# Fitting a nanobody to a mixed hydrophobic and polar site on a gp18 domain protein

A site that mixes hydrophobic side chains with polar loops poses two problems at once. A binder has to cover the greasy surface closely, yet any polar group it buries along the way loses water and needs a new hydrogen-bond partner. Here the site belongs to a cyanophage baseplate Pam3 plug gp18 domain-containing protein from Desulfosporosinus, possibly one domain of the full protein, and the binder is a 112-residue nanobody (VHH).

Target sequence: MKIIPLTSAPYQSLTTTIPVDGKNLKLKLGISYNSAANYWTMSITDPSTSNLILDNIPLLTGGYPAADLLGQFKYLGLGSATIVNVGNSVMDSPDSTNLGTDFLLAWGDTIG

Starting nanobody: EVQLVESGGGLVQAGGSLRLSCVASGIITDDNTLAWYRQPPGNERDWVATILDDYTKYADSVKGRFTVSRDNAKNTLYLQMNSLEPEDTATYYCWDKDDNIWGQGTLVTVSS

The two are predicted to dock like this:
């Protein structure tokens, strides 16, 4: 499992390598805050080809246990990702101020 | 299933230090989200600290005085408490957030 180093910057992009199912996946992640709807979204791009793999993945926890953000996309071989509330927030998802502090993006092997 | 047992509580003078232990009966790993909570006499249970992998987060009231850590080889979560104040008097609980399992608690009393 890897914790993705996010911040509350309203638009951010990072390229990272994630150990998934015995392989290292290199992915470009785009993170955006939708201020009209008050939630964060993620896009996943293949950095070698610039092809968009997934877009508009909402960064929601889904309560207990935390929902797999990639659960409908297991056929893509991207592993599983969750938003983990490590703070004392009662909310189900990060707001505009607490992504990367109270709410962490965790990514790892495929669940299920 | 994981079961959690806290120890290390006791009576300590203000300004003193104490280290609490929480031993898991099952295997814990860096993927487990583990926390300390405390319940002051006659009050609700309050969050103290959380650890996930190498990430730690603390309640404002304990920042700089308390340190959460984990030894996976011993299946043990620790809370190092320094510069203790009478307001730190409480029953301290460990929590495995992923499995929603609580320990039975250990009492800490800080005298003036």
């Amino acid at each position: 499992m890897k914790i993705i180093p996010l911040t509350s910057a309203p638009y951010q992009s990072l390229t990272t390598t994630i150990p998934v199912d015995g392989k290292n996946l290199k992915l470009k992640l785009g993170i955006s805050y939708n201020s009209a709807a008050n939630y964060w979204t993620m896009s996943i791009t293949d950095p070698s080809t610039s092809n968009l793999i997934l877009d508009n993945i909402p960064l929601l926890t889904g309560g207990y246990p935390a929902a797999d953000l990639l659960g409908q996309f297991k056929y893509l071989g991207l592993g599983s990702a969750t938003i983990v509330n490590v703070g004392n927030s009662v909310m189900d998802s990060p707001d505009s101020t607490n992504l990367g502090t109270d709410f962490l993006l965790a990514w790892g092997d495929t669940i299920g | 299933e994981v079961q959690l047992v806290e120890s290390g509580g006791g009576l300590v003078q203000a300004g003193g230090s104490l280290r609490l232990s929480c031993v898991a009966s099952g295997i814990i790993t860096d993927d487990n989200t583990l926390a300390w909570y405390r319940q002051p006499p006659g009050n609700e249970r309050d969050w103290v600290a959380t650890i996930l992998d190498d990430y730690t987060k603390y309640a404002d009231s304990v920042k700089g005085r308390f340190t959460v850590s984990r030894d996976n080889a011993k299946n043990t979560l620790y809370l190092q408490m320094n510069s203790l104040e009478p307001e730190d008097t409480a029953t301290y609980y460990c929590w495995d957030k992923d499995d929603n399992i609580w320990g039975q608690g250990t009492l800490v009393t800080v005298s003036s």

All structures and binding changes described here are a computational model's predictions, and none has been observed experimentally. Residues are numbered sequentially along each chain, without an antibody numbering scheme. Each round mutates the parent sequence, meaning the best design so far, and is judged against it.

## Round 1: Asp98Asn

Asp98Asn, in the nanobody's CDR3, is predicted to improve binding. The starting design has no reliable docked position, whereas the mutant settles with Asn98 grazing the target's Tyr64. An amide keeps aspartate's size without its charge and may be easier to accommodate beside an aromatic ring, though so light a contact explains little. Asn98 enters the parent sequence.

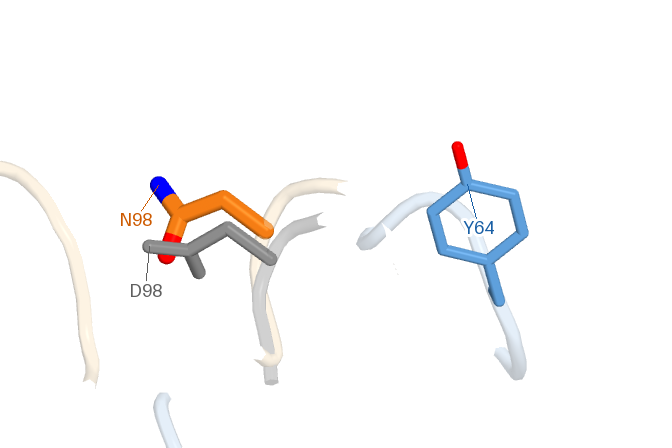
Asp98Asn beside the target's Tyr64, with the old side chain in gray, the new one in orange and target residues in blue. Only one of the repeated predictions is pictured each time, with dashes for its possible hydrogen bonds; the text follows the consensus of the predictions, so the two can differ.

## Round 2: Leu52Gln and Tyr55Asp

With Leu52Gln and Tyr55Asp together in CDR2, predicted affinity falls sharply. In the parent, Leu52 rests against the target's Met1, Ile3, Val84 and Val86, while Tyr55 lies on Val86 and Leu104 and hydrogen bonds to the backbone of Thr101. The mutant cannot be placed with confidence. Both changes put polar groups against a hydrophobic patch, so either could be responsible, and neither is kept.

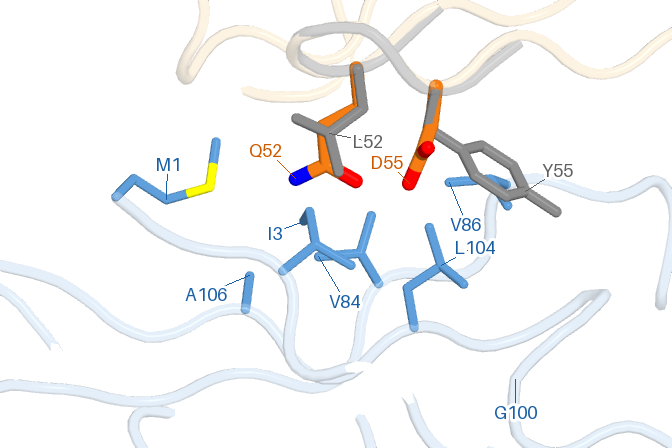
Leu52Gln and Tyr55Asp laid onto the parent's pose, near the target's Met1, Ile3, Val84, Val86 and Leu104.

## Round 3: Asn98Val

The predicted effect of Asn98Val is negative. Asn98 only brushes the target's Tyr64, yet with valine the docking becomes uncertain. Removing the original charge is apparently not enough, and valine's branching may suit this loop less well. Asn98 stays.

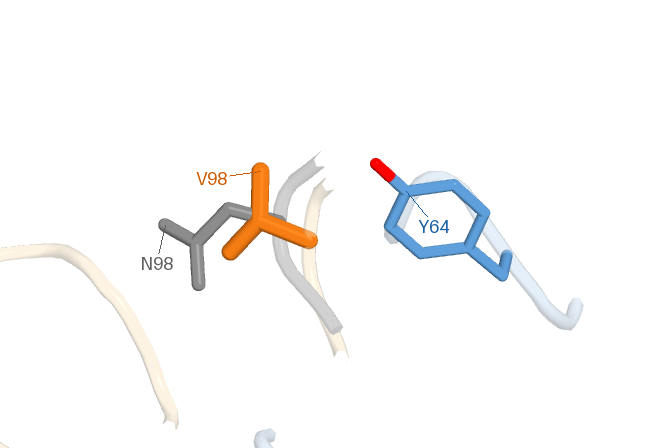
Asn98Val with the target's Tyr64.

## Round 4: Asp53Glu and Asn100Ser

Combining Asp53Glu in CDR2 with Asn100Ser in CDR3 is predicted to impair binding. The parent's Asp53 just reaches the target's Met1, and its Asn100 leans on Tyr64; the mutant has no dependable pose. Glutamate extends a negative charge near a hydrophobic region, while serine offers less surface to the tyrosine. Their effects cannot be separated, and both are dropped.

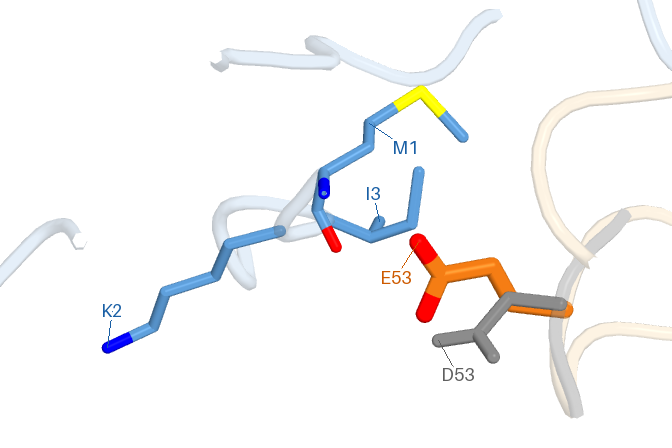
Asp53Glu near the target's Met1, Lys2 and Ile3.

## Round 5: Asp30Thr and Leu52Ala

When Asp30Thr in CDR1 accompanies Leu52Ala, the modelled interface deteriorates badly. No convincing complex forms. Asp30 has only a marginal contact with the target's Met1, whereas Leu52 covers a whole hydrophobic cluster that alanine's methyl group is too small to span. Lost packing is the likelier cause, although the pair leaves that unproven. The parent is unchanged.

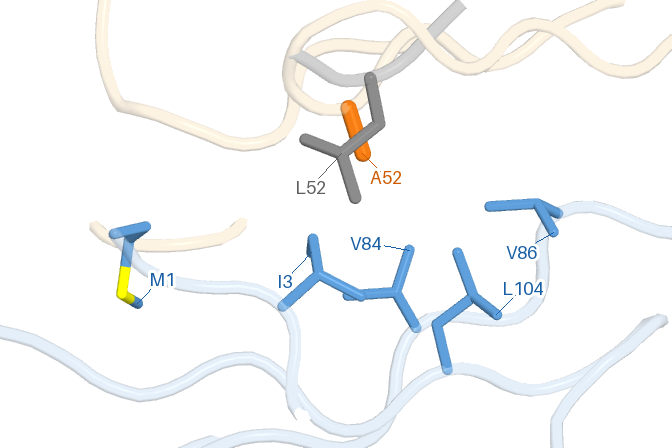
Leu52Ala among the target's Met1, Ile3, Val84, Val86 and Leu104.

## Round 6: Thr50Val and Lys57Phe

Thr50Val and Lys57Phe, both in CDR2, have a strongly negative predicted effect. The parent's Thr50 touches the target's Val86 and hydrogen bonds to its backbone. Lys57 lies along Val86, Gly87, Thr101 and Asp102, forming a salt bridge with the last. Valine mimics threonine's shape but lacks its hydroxyl, and phenylalanine cannot pair with a carboxylate. Either loss might explain why the mutant finds no settled position, and both mutations are discarded.

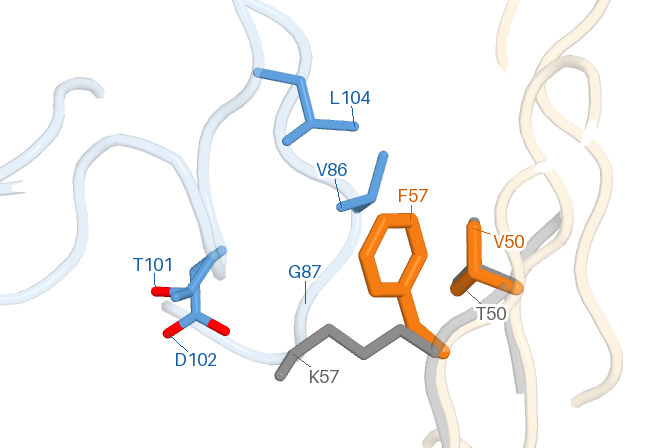
Thr50Val and Lys57Phe superimposed on the parent's pose, near the target's Val86, Gly87, Thr101 and Asp102.

## Round 7: Asp30Pro and Lys57Asn

Predicted affinity rises with Asp30Pro and Lys57Asn. Pro30 skims the target's Met1 just as aspartate does. Asn57 gives up lysine's packing and salt bridge, and instead hydrogen bonds to Asp102 and to the backbone of Val86.

A short amide that links two target loops may be worth more than a flexible charged chain. Proline could also help by stiffening CDR1, so the credit belongs to the pair. Both join the parent sequence.

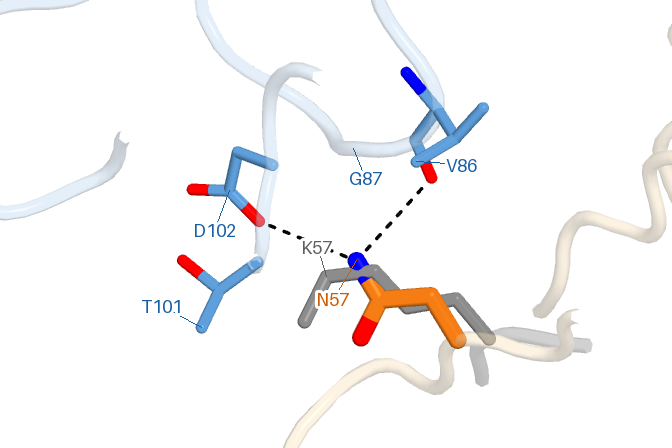
Lys57Asn with the target's Val86, Gly87, Thr101 and Asp102.

## Round 8: Thr50Arg and Tyr55Lys

The pair Thr50Arg and Tyr55Lys is predicted to impair binding severely. Thr50 and Tyr55 each combine packing on the target's Val86 with a hydrogen bond to target backbone, and without them the pose is unresolved. Long, charged side chains are plausibly costly to bury against valine and leucine. Neither is retained.

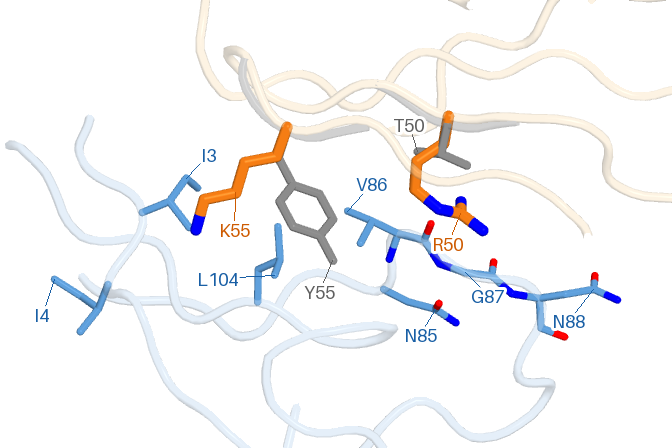
Thr50Arg and Tyr55Lys laid onto the parent's pose, near the target's Asn85, Val86, Gly87 and Leu104.

## Round 9: Pro30Trp and Leu52Met

Pro30Trp with Leu52Met brings a steep fall in predicted affinity. The docking is no longer trustworthy. Methionine is still hydrophobic, but may not reproduce branched leucine's fit against the target's Ile3, Val84 and Val86. Tryptophan, meanwhile, adds bulk and loosens the backbone where proline barely meets Met1. Either could do the damage, and the parent stands.

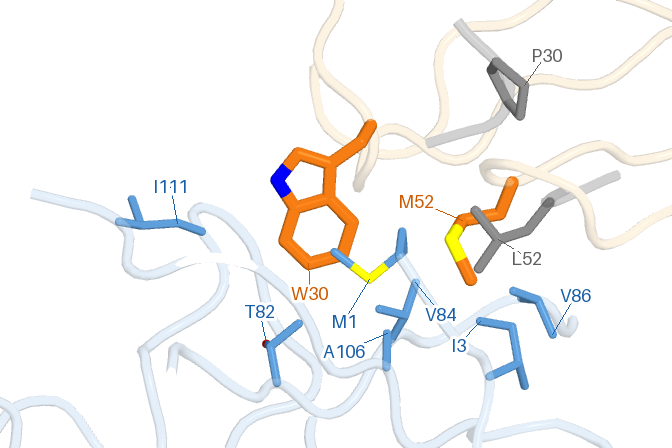
Pro30Trp and Leu52Met near the target's Met1, Ile3, Val84 and Val86.

## Round 10: Thr50Met and Tyr55Leu

Under Thr50Met and Tyr55Leu, the modelled interface deteriorates greatly. Both new side chains are greasy, but neither has a hydroxyl to sustain the parent's hydrogen bonds to the target backbone at Val86 and Thr101. No clear binding mode emerges, which suggests that hydrophobicity alone is insufficient at one or both positions. The pair is set aside.

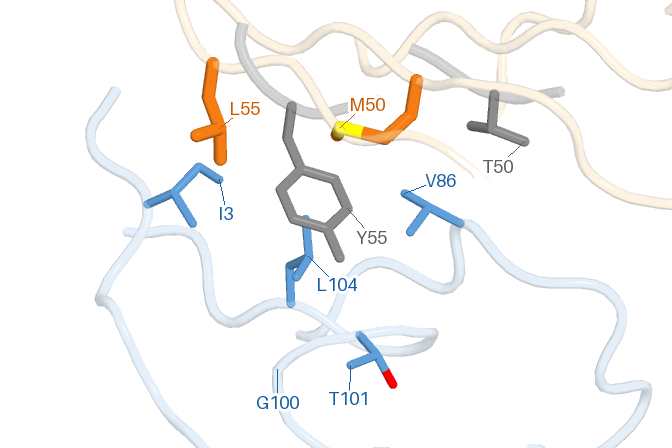
Thr50Met and Tyr55Leu near the target's Val86, Thr101 and Leu104.

## Round 11: Thr50Asp and Asp99Arg

For Thr50Asp plus Asp99Arg, the predicted effect is heavily negative. The mutant lacks a credible pose. Aspartate at 50 would bring a charge against the target's Val86 and, unlike threonine, cannot donate a side-chain hydrogen bond. The charge reversal in CDR3 may contribute too, although Asp99 scarcely meets the target's Tyr64. Neither mutation goes forward.

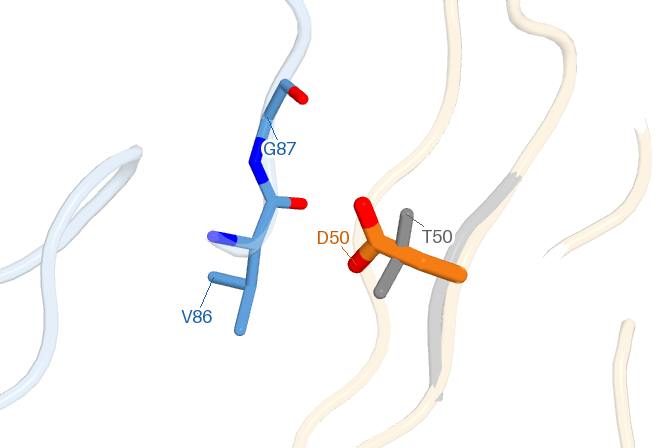
Thr50Asp placed on the parent's pose, beside the target's Val86 and Gly87.

## Round 12: Asp99Ile

Asp99Ile leaves predicted affinity essentially unchanged. Isoleucine makes the same glancing contact with the target's Tyr64 as aspartate. That such different side chains perform alike suggests a peripheral position. The parent keeps Asp99.

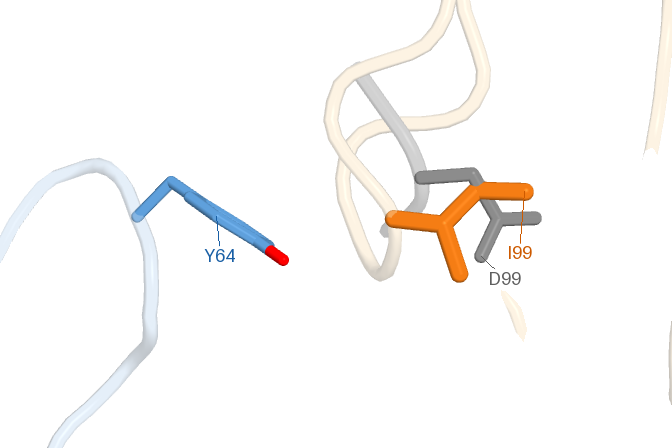
Asp99Ile beside the target's Tyr64.

## Round 13: Thr50Arg

On its own, Thr50Arg is predicted to impair binding drastically. Threonine's compact packing and hydrogen bond at the target's Val86 give way to an uncertain pose. This mutation is therefore enough to account for round 8, which consequently says little about Lys55. Position 50 seems to need a small hydrogen-bonding side chain, and Thr50 remains.

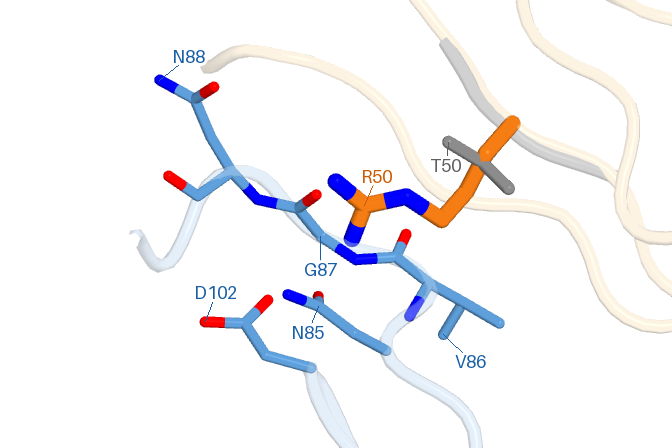
Thr50Arg overlaid on the parent's pose, near the target's Asn85, Val86, Gly87 and Asn88.

## Round 14: Pro30Tyr and Thr50Phe

Introducing Pro30Tyr and Thr50Phe makes predicted affinity fall a long way. The nanobody again cannot be docked reliably. A phenyl ring at 50 would probably crowd the target's Val86 while forfeiting threonine's hydrogen bond. That leaves the effect of tyrosine at 30, where proline lightly touches Met1, unknown. Both are rejected.

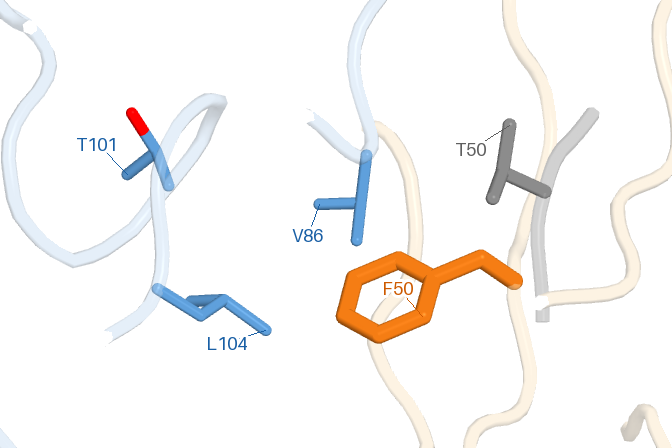
Thr50Phe near the target's Val86, Thr101 and Leu104.

## Round 15: Asp53Gln and Tyr55His

With Asp53Gln and Tyr55His, the modelled interface improves greatly. Where Asp53 hardly reaches the target's Met1, Gln53 hydrogen bonds to that residue's backbone and packs against Ile3. His55 keeps tyrosine's contact with Leu104 but not those with Val86 and Thr101, and the binder's Leu52 loses touch with Met1.

Glutamine has the reach of the glutamate in round 4, but is neutral and can donate hydrogen bonds, which may suit the target's N-terminus. The new contacts point to Gln53, although histidine's smaller ring could also help CDR2 settle. Neither is tested alone, and both pass into the parent sequence.

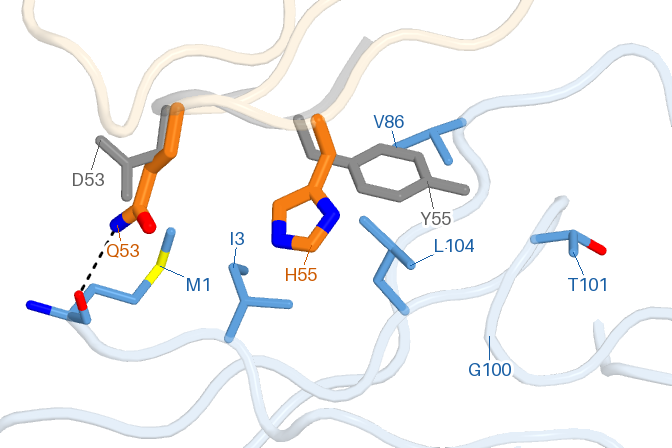
Asp53Gln and Tyr55His with the target's Met1, Ile3, Val86, Thr101 and Leu104.

## Round 16: Asp31Leu

Asp31Leu, in CDR1, has a large negative predicted effect. Leucine packs on the target's Met1 as aspartate does, and the binder's Leu52 even regains its Met1 contact. The contacts do not explain the loss. Aspartate may shape the loop or interact favorably with the nearby N-terminal amine, and it is kept.

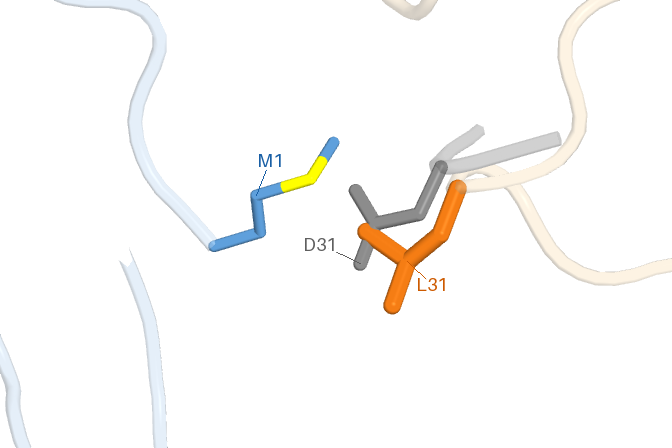
Asp31Leu against the target's Met1.

## Round 17: Asn98Tyr

Predicted affinity falls with Asn98Tyr. In the current parent, the backbone of Asn98 hydrogen bonds to the target's Tyr64, and Tyr98 preserves that bond, so the contacts offer no clear cause. Since aspartate and valine also fare worse, the loop may prefer a small, neutral, polar residue. Asn98 is retained.

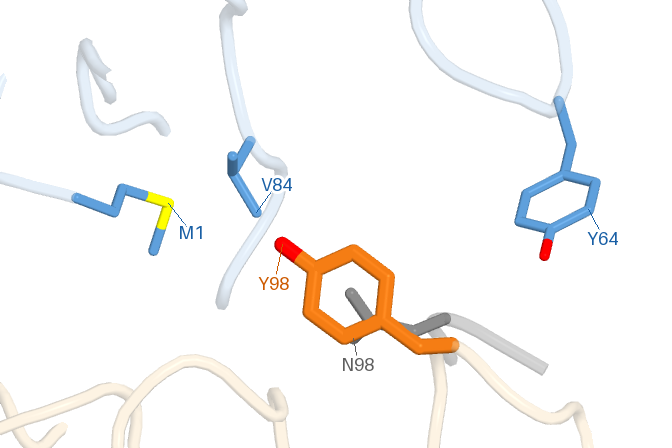
Asn98Tyr with the target's Met1, Tyr64 and Val84.

## Round 18: Asp31Ser

Asp31Ser is predicted to impair binding. Serine still lies against the target's Met1, and the binder's Gln53 gains packing there, so once more the contacts leave the result unexplained. Serine costs less than leucine, which hints that polarity helps and that the carboxylate adds something further. Asp31 stays.

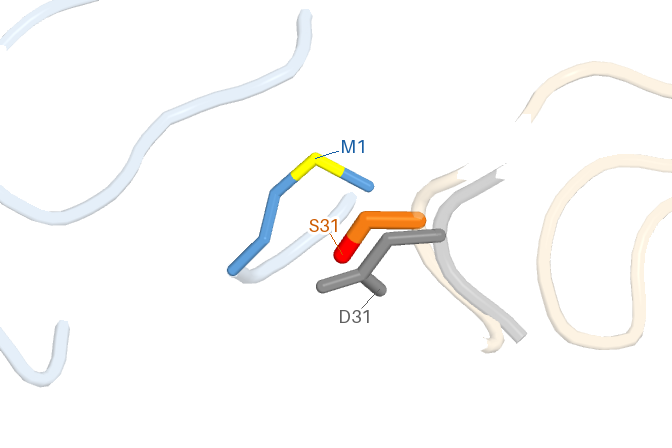
Asp31Ser against the target's Met1.

## The resulting design

The best design is the parent sequence from round 15, carrying Asp30Pro, Asp53Gln, Tyr55His, Lys57Asn and Asp98Asn. Its predicted binding is far better than that of the start, though the modelled interface is only moderately confident.

Final sequence: EVQLVESGGGLVQAGGSLRLSCVASGIITPDNTLAWYRQPPGNERDWVATILQDHTNYADSVKGRFTVSRDNAKNTLYLQMNSLEPEDTATYYCWDKNDNIWGQGTLVTVSS

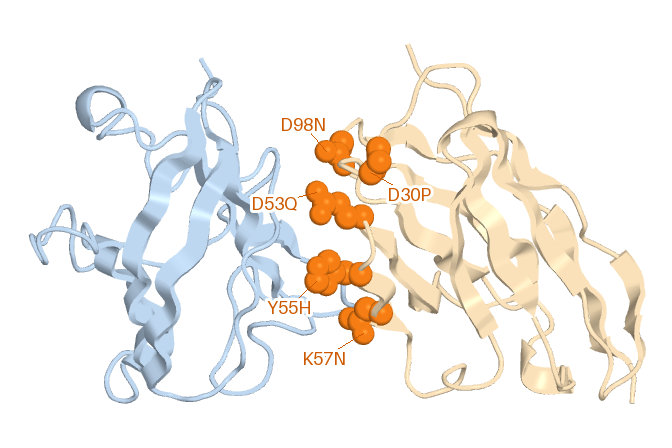
The whole final complex, with the target in pale blue, the nanobody in pale orange and side chains that differ from the start as orange spheres.

## What this target wants from a binder

The predictions favor a CDR2 that covers the target's hydrophobic patch and hydrogen bonds to the backbone around it. The binder's Thr50 supplies a small hydroxyl-bearing side chain at Val86, and branched Leu52 covers Ile3, Val84 and Val86. Every variant altering either has much lower predicted affinity, though only Thr50Arg is tested alone.

Around this core, neutral amides are favored: Gln53 for the target's Met1 backbone and Ile3, and Asn57 for the Val86 backbone and Asp102. His55 offers a compact ring to Leu104, and Pro30 sits at the margin. These four arrive in pairs, so their individual worth is uncertain.

Elsewhere, the predictions prefer aspartate at 31, beside the target's Met1, and asparagine at 98, beside Tyr64. The binder's framework Trp47 rests on Gly87 and Asn88, and its Lys97 hydrogen bonds to the backbone of Asn85, but neither is varied. Position 99 accepts aspartate or isoleucine.

The modelling argues against bulk, charge or loss of the hydroxyl at 50, against replacing Leu52, and against assuming that a greasier side chain will help simply because its neighbor on the target is hydrophobic.